A leucine at the start of a helical stretch marked the site on the target, a DUF2249 domain-containing protein, with arginines lying to either side. The binder was an antibody Fv. All structures and outcomes here came from computation, so each change in binding was predicted and none was measured.

Target sequence: MTWIRAAAPARPQAGRSFHQETAVSDSTAAPDYTAHPFDARGIARRFRHSAIFGALGALEPGEAMRFVNDHDPLPLLAQLSERFGDRIEILYRQRQQGAIVIDFVVRA

Starting binder: VH: QVQLKESGPGLVAPSQSLSITCTVSGLSLTNPVDNWVRQPPGKGLEWLGMILESGTTYYNSTLKSRLSISKDNSKSQIFLKMNSLQTIDDARYYCVRMGLIPKPREYWGQGTLVTVSA VL: QAVVTQESALTTSPGETVTLTCRSSTGVVDYDHVYNWVQEKPDHLFTGLIGATSSRLPGVPARFSGSLIGDKAALTITGAQTEDEAIYFCALLTTTYIVFGGGTKLTVL

Predicted structure:
Amino acid sequence: MTWIRAAAPARPQAGRSFHQETAVSDSTAAPDYTAHPFDARGIARRFRHSAIFGALGALEPGEAMRFVNDHDPLPLLAQLSERFGDRIEILYRQRQQGAIVIDFVVRA
Amino acid sequence: QVQLKESGPGLVAPSQSLSITCTVSGLSLTNPVDNWVRQPPGKGLEWLGMILESGTTYYNSTLKSRLSISKDNSKSQIFLKMNSLQTIDDARYYCVRMGLIPKPREYWGQGTLVTVSA
Amino acid sequence: QAVVTQESALTTSPGETVTLTCRSSTGVVDYDHVYNWVQEKPDHLFTGLIGATSSRLPGVPARFSGSLIGDKAALTITGAQTEDEAIYFCALLTTTYIVFGGGTKLTVL
Repeated sequence: MTWIRAAAPARPQAGRSFHQETAVSDSTAAPDYTAHPFDARGIARRFRHSAIFGALGALEPGEAMRFVNDHDPLPLLAQLSERFGDRIEILYRQRQQGAIVIDFVVRA
Repeated sequence: QVQLKESGPGLVAPSQSLSITCTVSGLSLTNPVDNWVRQPPGKGLEWLGMILESGTTYYNSTLKSRLSISKDNSKSQIFLKMNSLQTIDDARYYCVRMGLIPKPREYWGQGTLVTVSA
Repeated sequence: QAVVTQESALTTSPGETVTLTCRSSTGVVDYDHVYNWVQEKPDHLFTGLIGATSSRLPGVPARFSGSLIGDKAALTITGAQTEDEAIYFCALLTTTYIVFGGGTKLTVL
């Protein structure tokens, strides 16, 4: 079925903080990506780091992990920035306390 | 690039409240995490609390009952209020802005000295 | 709650490599735990050096690096300079709080 594609990503729902438009790209034409749900809350703390990073490592450019958590994951965000840099774009979809949703989009 | 400046009262009478304002200027950070930190004379650093871009706050558990952190995004200001000051609260108080994405950033204010004296 | 421990003092000489360590009572490797390093110089000048355990912040000299060594976070200065004489604080960042270590006074003779 050729029309079952991941919906094109909407414009970033996060504030200006996580997706800043550059002079070289048109923000109204933001790339489509396929989001895969990933709820870290159900994973034992012992395994969470490996599960998150292993699952991210399996994704191709144009795919995203749709990460769900009950708190802003500050240490994880720092680790993703350190490890992946510009290869991953981080876009908040929802920031309500108890219902944080973030797309970790693989760009390269 | 990012500049932070604390503005506080200098002297506070015992049992009174402290209010400090941090004014942030320069480049905008993505999803900032703003912190209050203090350093008593001749001692190390003590984290007081933080406020996330969402407005969610977290506090040092030993001081939580005396602390309130808030912000005004339209004025680029972060506020610290601390109640029931005593001489043990003598310190230089700092605001610290952290950015975690897309790359780690950390900016410190110059700090403002607060002295509690009768 | 976590306790963060650092050496109280270290001495080195210009050109030498020195490593400062930082250990948390809660352990080291977890998506819930990263370590930051901050330098204090006179007069109350605080400068962030390392974020996310190993990421050098903008403008920080390349001689500074952060890493994990066993159960400790480490700040390594490769080729110490006399201007590196300072107090170095380690900070454990978690999802809901930050804990500073006691600071290491580095002397460069």

Numbering runs sequentially along each chain. Binder residues are marked HC (heavy chain) or LC (light chain), and unmarked residues belong to the target. At the outset, HC Met50 and HC Leu100 rested against that leucine, Leu74, while CDR-H1 and CDR-H2 reached Arg95, and CDR-L1 reached Arg45. Each step was compared with the parent sequence, the best design up to that point.

The first step, HC Pro102 to Gly with LC Thr95 to Asn, was predicted to be favorable for binding. In CDR-H3, glycine kept proline's backbone hydrogen bond to Ser81. In CDR-L3, threonine had only leaned on His71, whereas asparagine also touched Pro75 and hydrogen-bonded to His71 and the Leu74 backbone. Its amide plausibly suited this polar loop edge, although neither mutation was tested alone. Both entered the parent sequence.

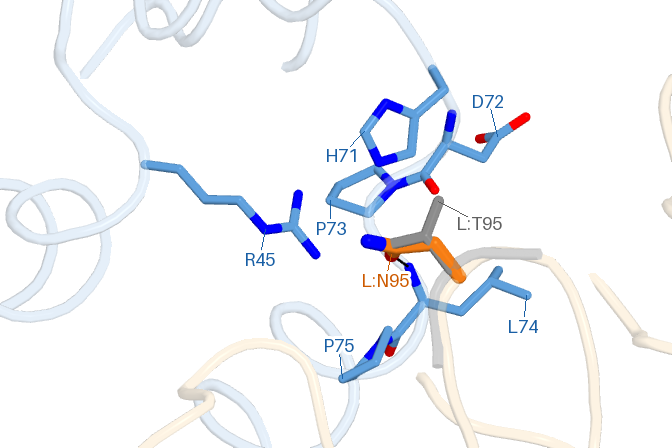
LC Thr95 to Asn near His71, Leu74 and Pro75, with the old side chain gray, the new one orange and target residues blue. Here and below, any dashes link polar atoms that lie close in one sampled model; some don't hold up in repeat predictions, and the text doesn't count them.

HC Val33 to Asn with HC Tyr58 to Phe seemed to hurt predicted binding badly. The original residues had only grazed Leu74 and Gln97, respectively, yet no reliable complex emerged. A polar amide may have been unwelcome beside Leu74, but the lost tyrosine hydroxyl could also have mattered.

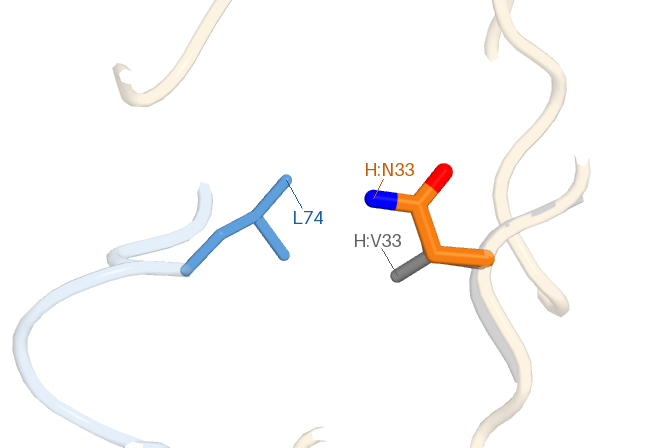
HC Val33 to Asn beside Leu74.

With LC Leu93 to Pro and LC Asn95 to Tyr, expected affinity fell sharply. The binder could not be placed with confidence. Proline, replacing a leucine that brushed Pro75, may have distorted CDR-L3, and a bulky ring could hardly have reproduced asparagine's hydrogen bonds.

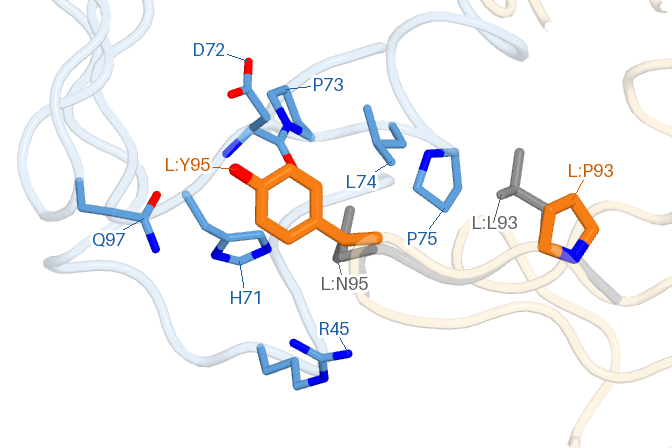
LC Leu93 to Pro and LC Asn95 to Tyr, overlaid on the earlier pose near His71, Leu74 and Pro75.

When HC Leu52 to Phe and HC Glu53 to Asp were applied in CDR-H2, modelled binding went far down. Phenylalanine still met Asp72 and Leu74, but the shorter aspartate lost the salt bridge to Arg95, and HC Asn31 lost its hydrogen bond to Tyr92. Either reduced reach or added bulk could have been responsible.

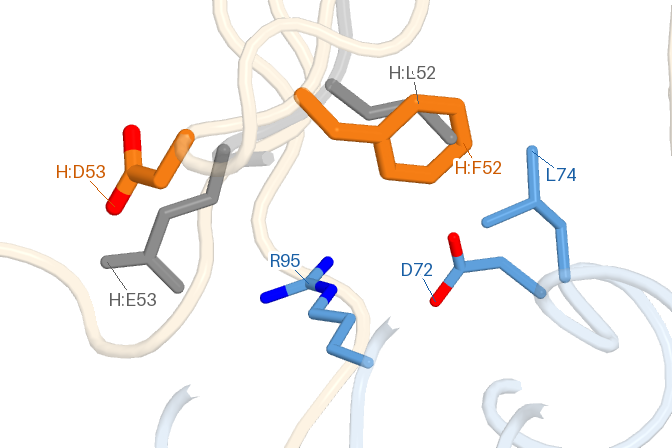
HC Leu52 to Phe and HC Glu53 to Asp with Asp72, Leu74 and Arg95.

HC Leu52 to Glu with LC Ser55 to Thr greatly underperformed the parent sequence in the prediction. No dependable binding arrangement was found. The serine had scarcely reached Glu82, so the likelier cause was a carboxylate placed against acidic Asp72 and nonpolar Leu74.

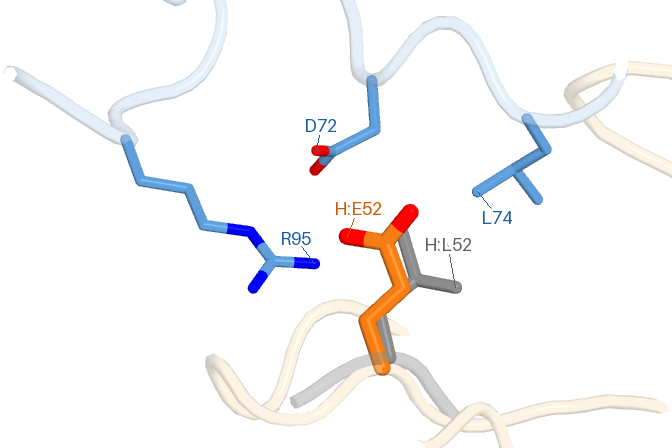
HC Leu52 to Glu, overlaid on the earlier pose near Asp72, Leu74 and Arg95.

The computed effect of HC Pro104 to Leu was favorable. Proline had made no lasting contact from this CDR-H3 position, while leucine reached Ala78 and Ser81, probably covering helix surface left open by those small side chains. LC Tyr31 and LC Ser55 also gained packing, although HC Asn31 lost its hydrogen bond to Tyr92. The mutation was carried forward.

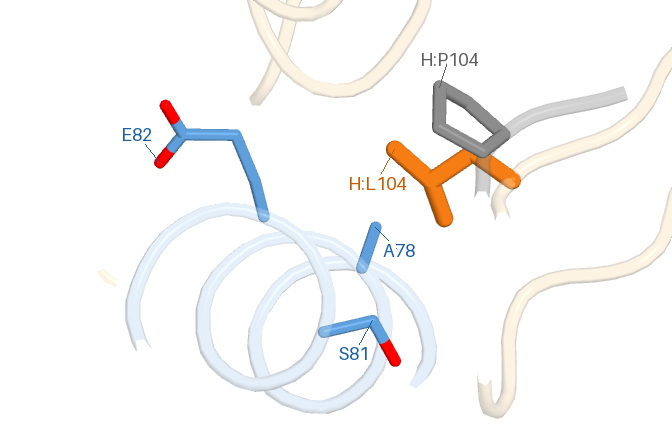
HC Pro104 to Leu beside Ala78, Ser81 and Glu82.

HC Leu52 to Met with HC Leu104 to Val appeared very harmful in the model. Methionine kept Asp72 but lost Leu74, and the shorter valine no longer held the helix. The binder shifted, giving up backbone hydrogen bonds to Ser81 and Gln79. Both replacements were hydrophobic, which suggested that shape and length mattered too.

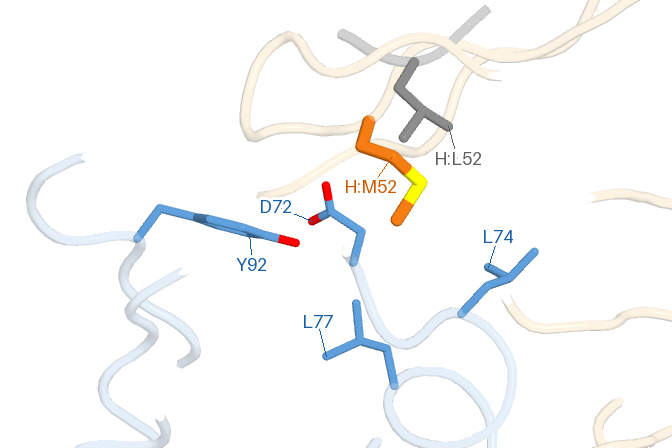
HC Leu52 to Met with Asp72, Leu74 and Leu77.

With HC Asn31 to Asp, predicted affinity stayed about the same. This CDR-H1 residue exchanged Tyr92 packing and a hydrogen bond to Arg95 for a salt bridge with that arginine. HC Glu53 lost its own bridge to Arg95, so one acid apparently just displaced another. The mutation was not kept at this step.

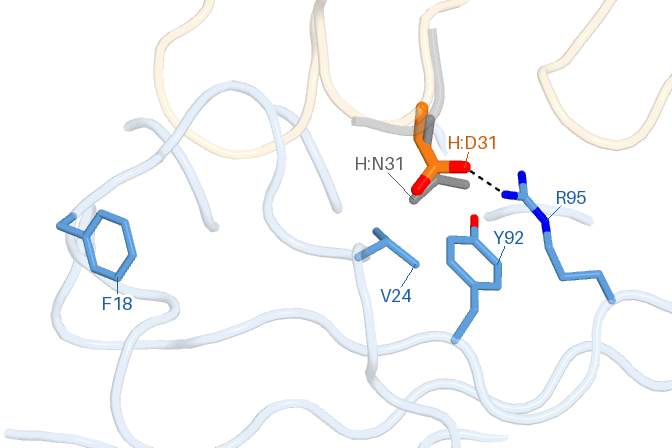
HC Asn31 to Asp near Tyr92 and Arg95.

Once HC Leu100 to Gly and LC Ala52 to Val were introduced, computed binding went down. Glycine gave up leucine's packing on Leu74 and the backbone hydrogen bond to Ser81. In CDR-L2, valine added Gln79 to alanine's contacts with Ala78 and Glu82, but this seemingly could not offset stripping a large side chain from CDR-H3.

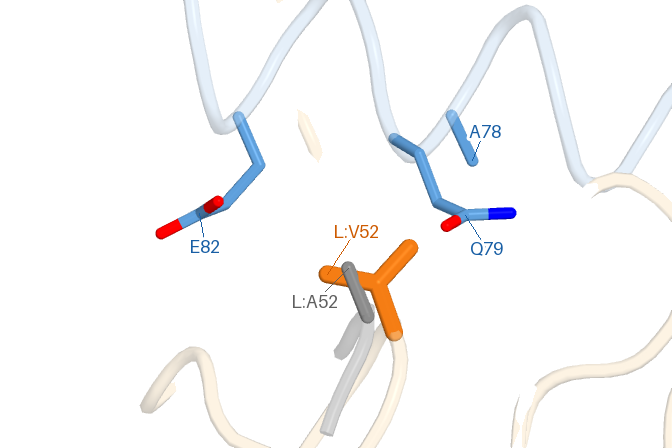
LC Ala52 to Val against Ala78, Gln79 and Glu82.

HC Asn31 to Asp with LC Tyr31 to Glu outperformed the parent sequence in the prediction. The aspartate again took over Arg95. In CDR-L1, tyrosine had lain against Arg48, His49 and Leu76; glutamate packed on Arg48, Ile52 and Leu76 and formed a backbone-to-backbone hydrogen bond with Leu76. Since the aspartate alone had been neutral, the gain probably came from glutamate, whose slimmer chain may have let the loop settle closer. Its charge may have suited the basic surroundings, though it formed no salt bridge. Both mutations were kept.

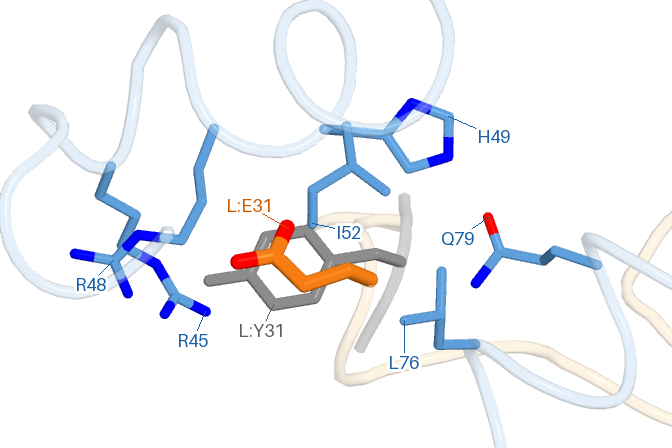
LC Tyr31 to Glu among Arg48, His49, Ile52 and Leu76.

HC Ser54 to Val with LC Val34 to Phe was computed to be strongly unfavorable. HC position 54 lost Arg95, and the phenylalanine abandoned valine's place on Pro75 and Gln79 for Ile4 as the binder moved. The ring was perhaps too large to sit against the helix.

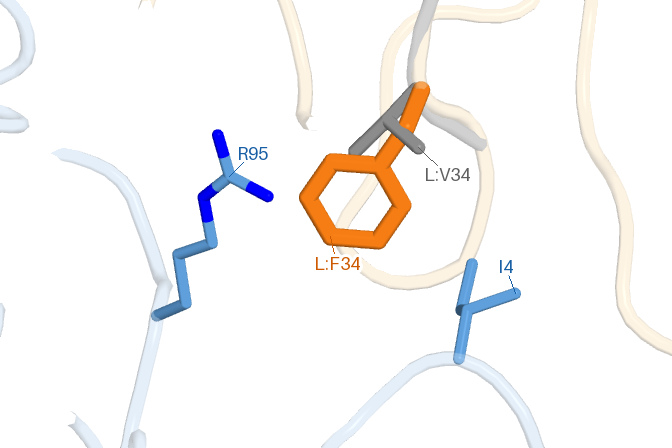
LC Val34 to Phe with Ile4 and Arg95, the earlier binder overlaid on the new pose.

HC Ser54 to Asn with LC Glu31 to Tyr seemed to hurt modelled binding. Asparagine stayed against Arg95, but the restored tyrosine touched Arg48 and His49 while losing Ile52 and Leu76, including the backbone hydrogen bond. This supported the case for glutamate, although asparagine might have shared the cost.

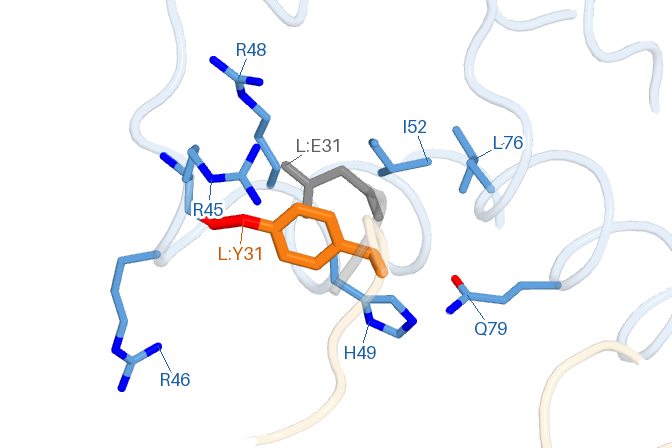
LC Glu31 to Tyr near Arg48, His49, Ile52 and Leu76.

With HC Leu104 to Ile and LC Leu93 to Ile, expected affinity hardly moved. The HC isoleucine preserved packing on Ala78, while the LC isoleucine drew back from Pro75. Both positions apparently tolerated different branching at the same size.

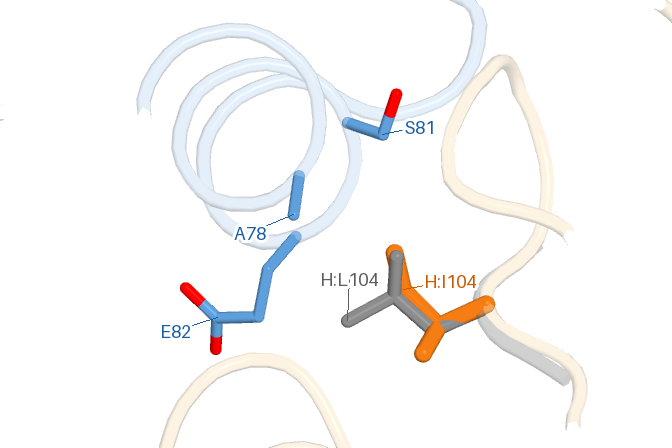
HC Leu104 to Ile beside Ala78, Ser81 and Glu82.

When LC Ala52 to Glu and LC Asn95 to Lys were applied, predicted binding dropped steeply. No credible complex was obtained. Glutamate replaced a small residue that had faced Glu82, inviting repulsion, and lysine replaced the amide bonded to the Leu74 backbone. Either charge might have been at fault.

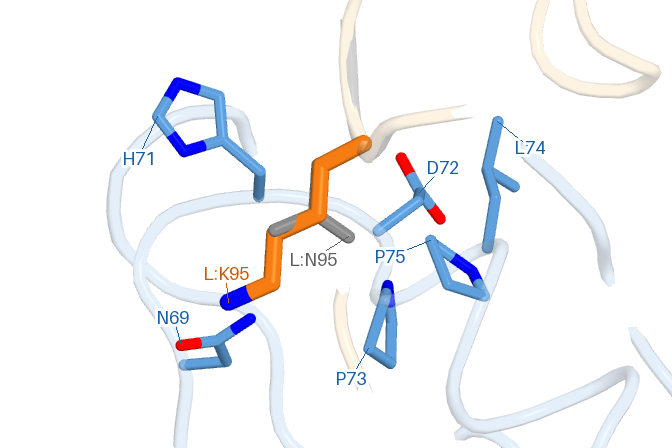
LC Asn95 to Lys, overlaid on the earlier pose near His71, Leu74 and Pro75.

HC Tyr58 to Ser with HC Gly102 to Gln roughly matched the parent sequence in the computation. Serine lost tyrosine's faint contacts with His71 and Gln97, and glutamine retained the backbone hydrogen bond to Ser81. The binder shifted and HC Ile101 left Leu77, yet neither mutated side chain seemed essential. The parent sequence stood.

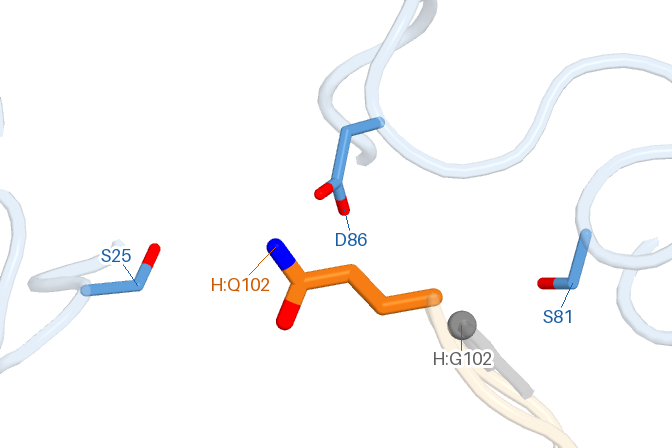
HC Gly102 to Gln near Ser81 and Asp86.

The predicted effect of HC Gly102 to Ser with LC Asn95 to Met was neutral. Serine kept the Ser81 bond and added one to Asp86. Methionine traded the hydrogen bond to the Leu74 backbone for packing on His71, Pro73 and Pro75, so nonpolar contact may have substituted for polar contact. Neither was adopted.

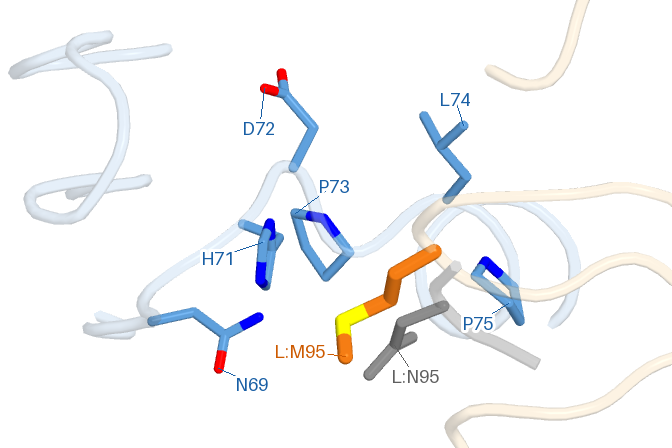
LC Asn95 to Met along His71, Pro73 and Pro75.

HC Leu52 to Asp with LC Leu93 to Trp appeared detrimental in the model. Aspartate gained a salt bridge to Arg95 but sat near the like charge of Asp72, and both it and HC Met50 lost Leu74. Tryptophan only skimmed Leu74 and Pro75. The new ion pair apparently did not repay the lost packing.

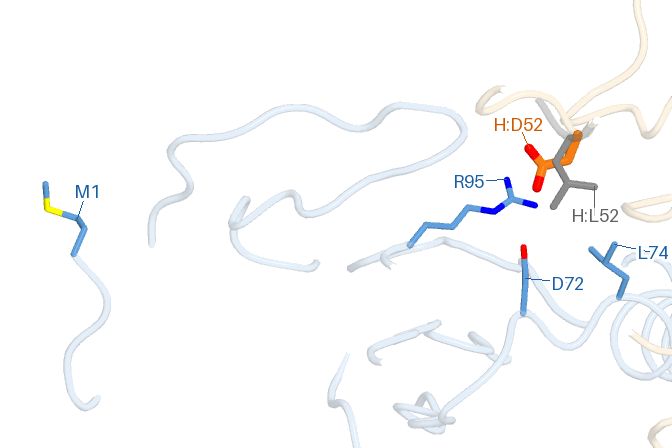
HC Leu52 to Asp with Asp72, Leu74 and Arg95.

With HC Pro32 to Gly and HC Leu52 to Phe, computed affinity decreased greatly. HC position 32 had no steady target contact either way, and phenylalanine kept leucine's partners, so the local contacts did not explain the loss. Packing on Leu77, Pro75 and His71 was lost elsewhere, perhaps because glycine loosened CDR-H1 or the ring displaced neighboring loops.

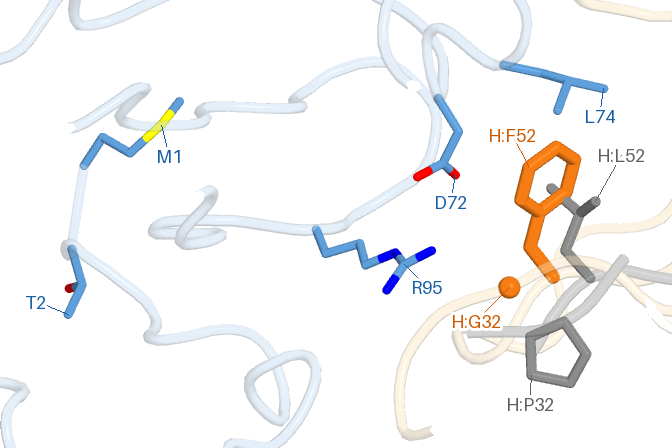
HC Pro32 to Gly and HC Leu52 to Phe near Asp72, Leu74 and Arg95.

The best design was the one from step ten, carrying HC Asp31, HC Gly102, HC Leu104, LC Glu31 and LC Asn95. It was predicted to bind far better than the start, with a confidently modelled interface.

Final binder: VH: QVQLKESGPGLVAPSQSLSITCTVSGLSLTDPVDNWVRQPPGKGLEWLGMILESGTTYYNSTLKSRLSISKDNSKSQIFLKMNSLQTIDDARYYCVRMGLIGKLREYWGQGTLVTVSA VL: QAVVTQESALTTSPGETVTLTCRSSTGVVDEDHVYNWVQEKPDHLFTGLIGATSSRLPGVPARFSGSLIGDKAALTITGAQTEDEAIYFCALLTNTYIVFGGGTKLTVL

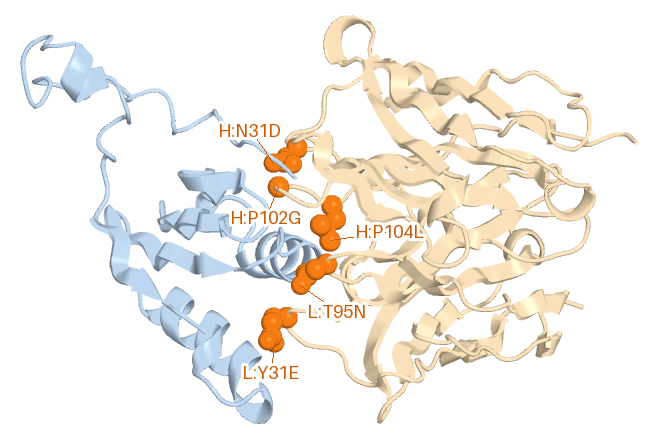
The whole final complex, with the target pale blue, the binder pale orange and the changed side chains as orange spheres.

For this target, the predictions favored aliphatic cover over Leu74 and its helix. HC Val33, HC Met50, HC Leu52 and HC Leu100 surrounded Leu74, HC Ile101 met Leu77 and Ile90, and leucine or isoleucine at HC 104 reached Ala78. Every variant replacing HC Leu52 fared worse, though each carried a second mutation.

Around that core, they favored glutamate over tyrosine at LC 31, asparagine or methionine at LC 95, and acids facing Arg45 and Arg95, although another acid for Arg95 added nothing. HC 102 bonded through its backbone and accepted varied side chains. Judging from paired mutations, the things to avoid were acids facing Asp72 or Glu82, rings at HC 52, LC 34 or LC 95, and shrinking HC Leu100 or HC Leu104.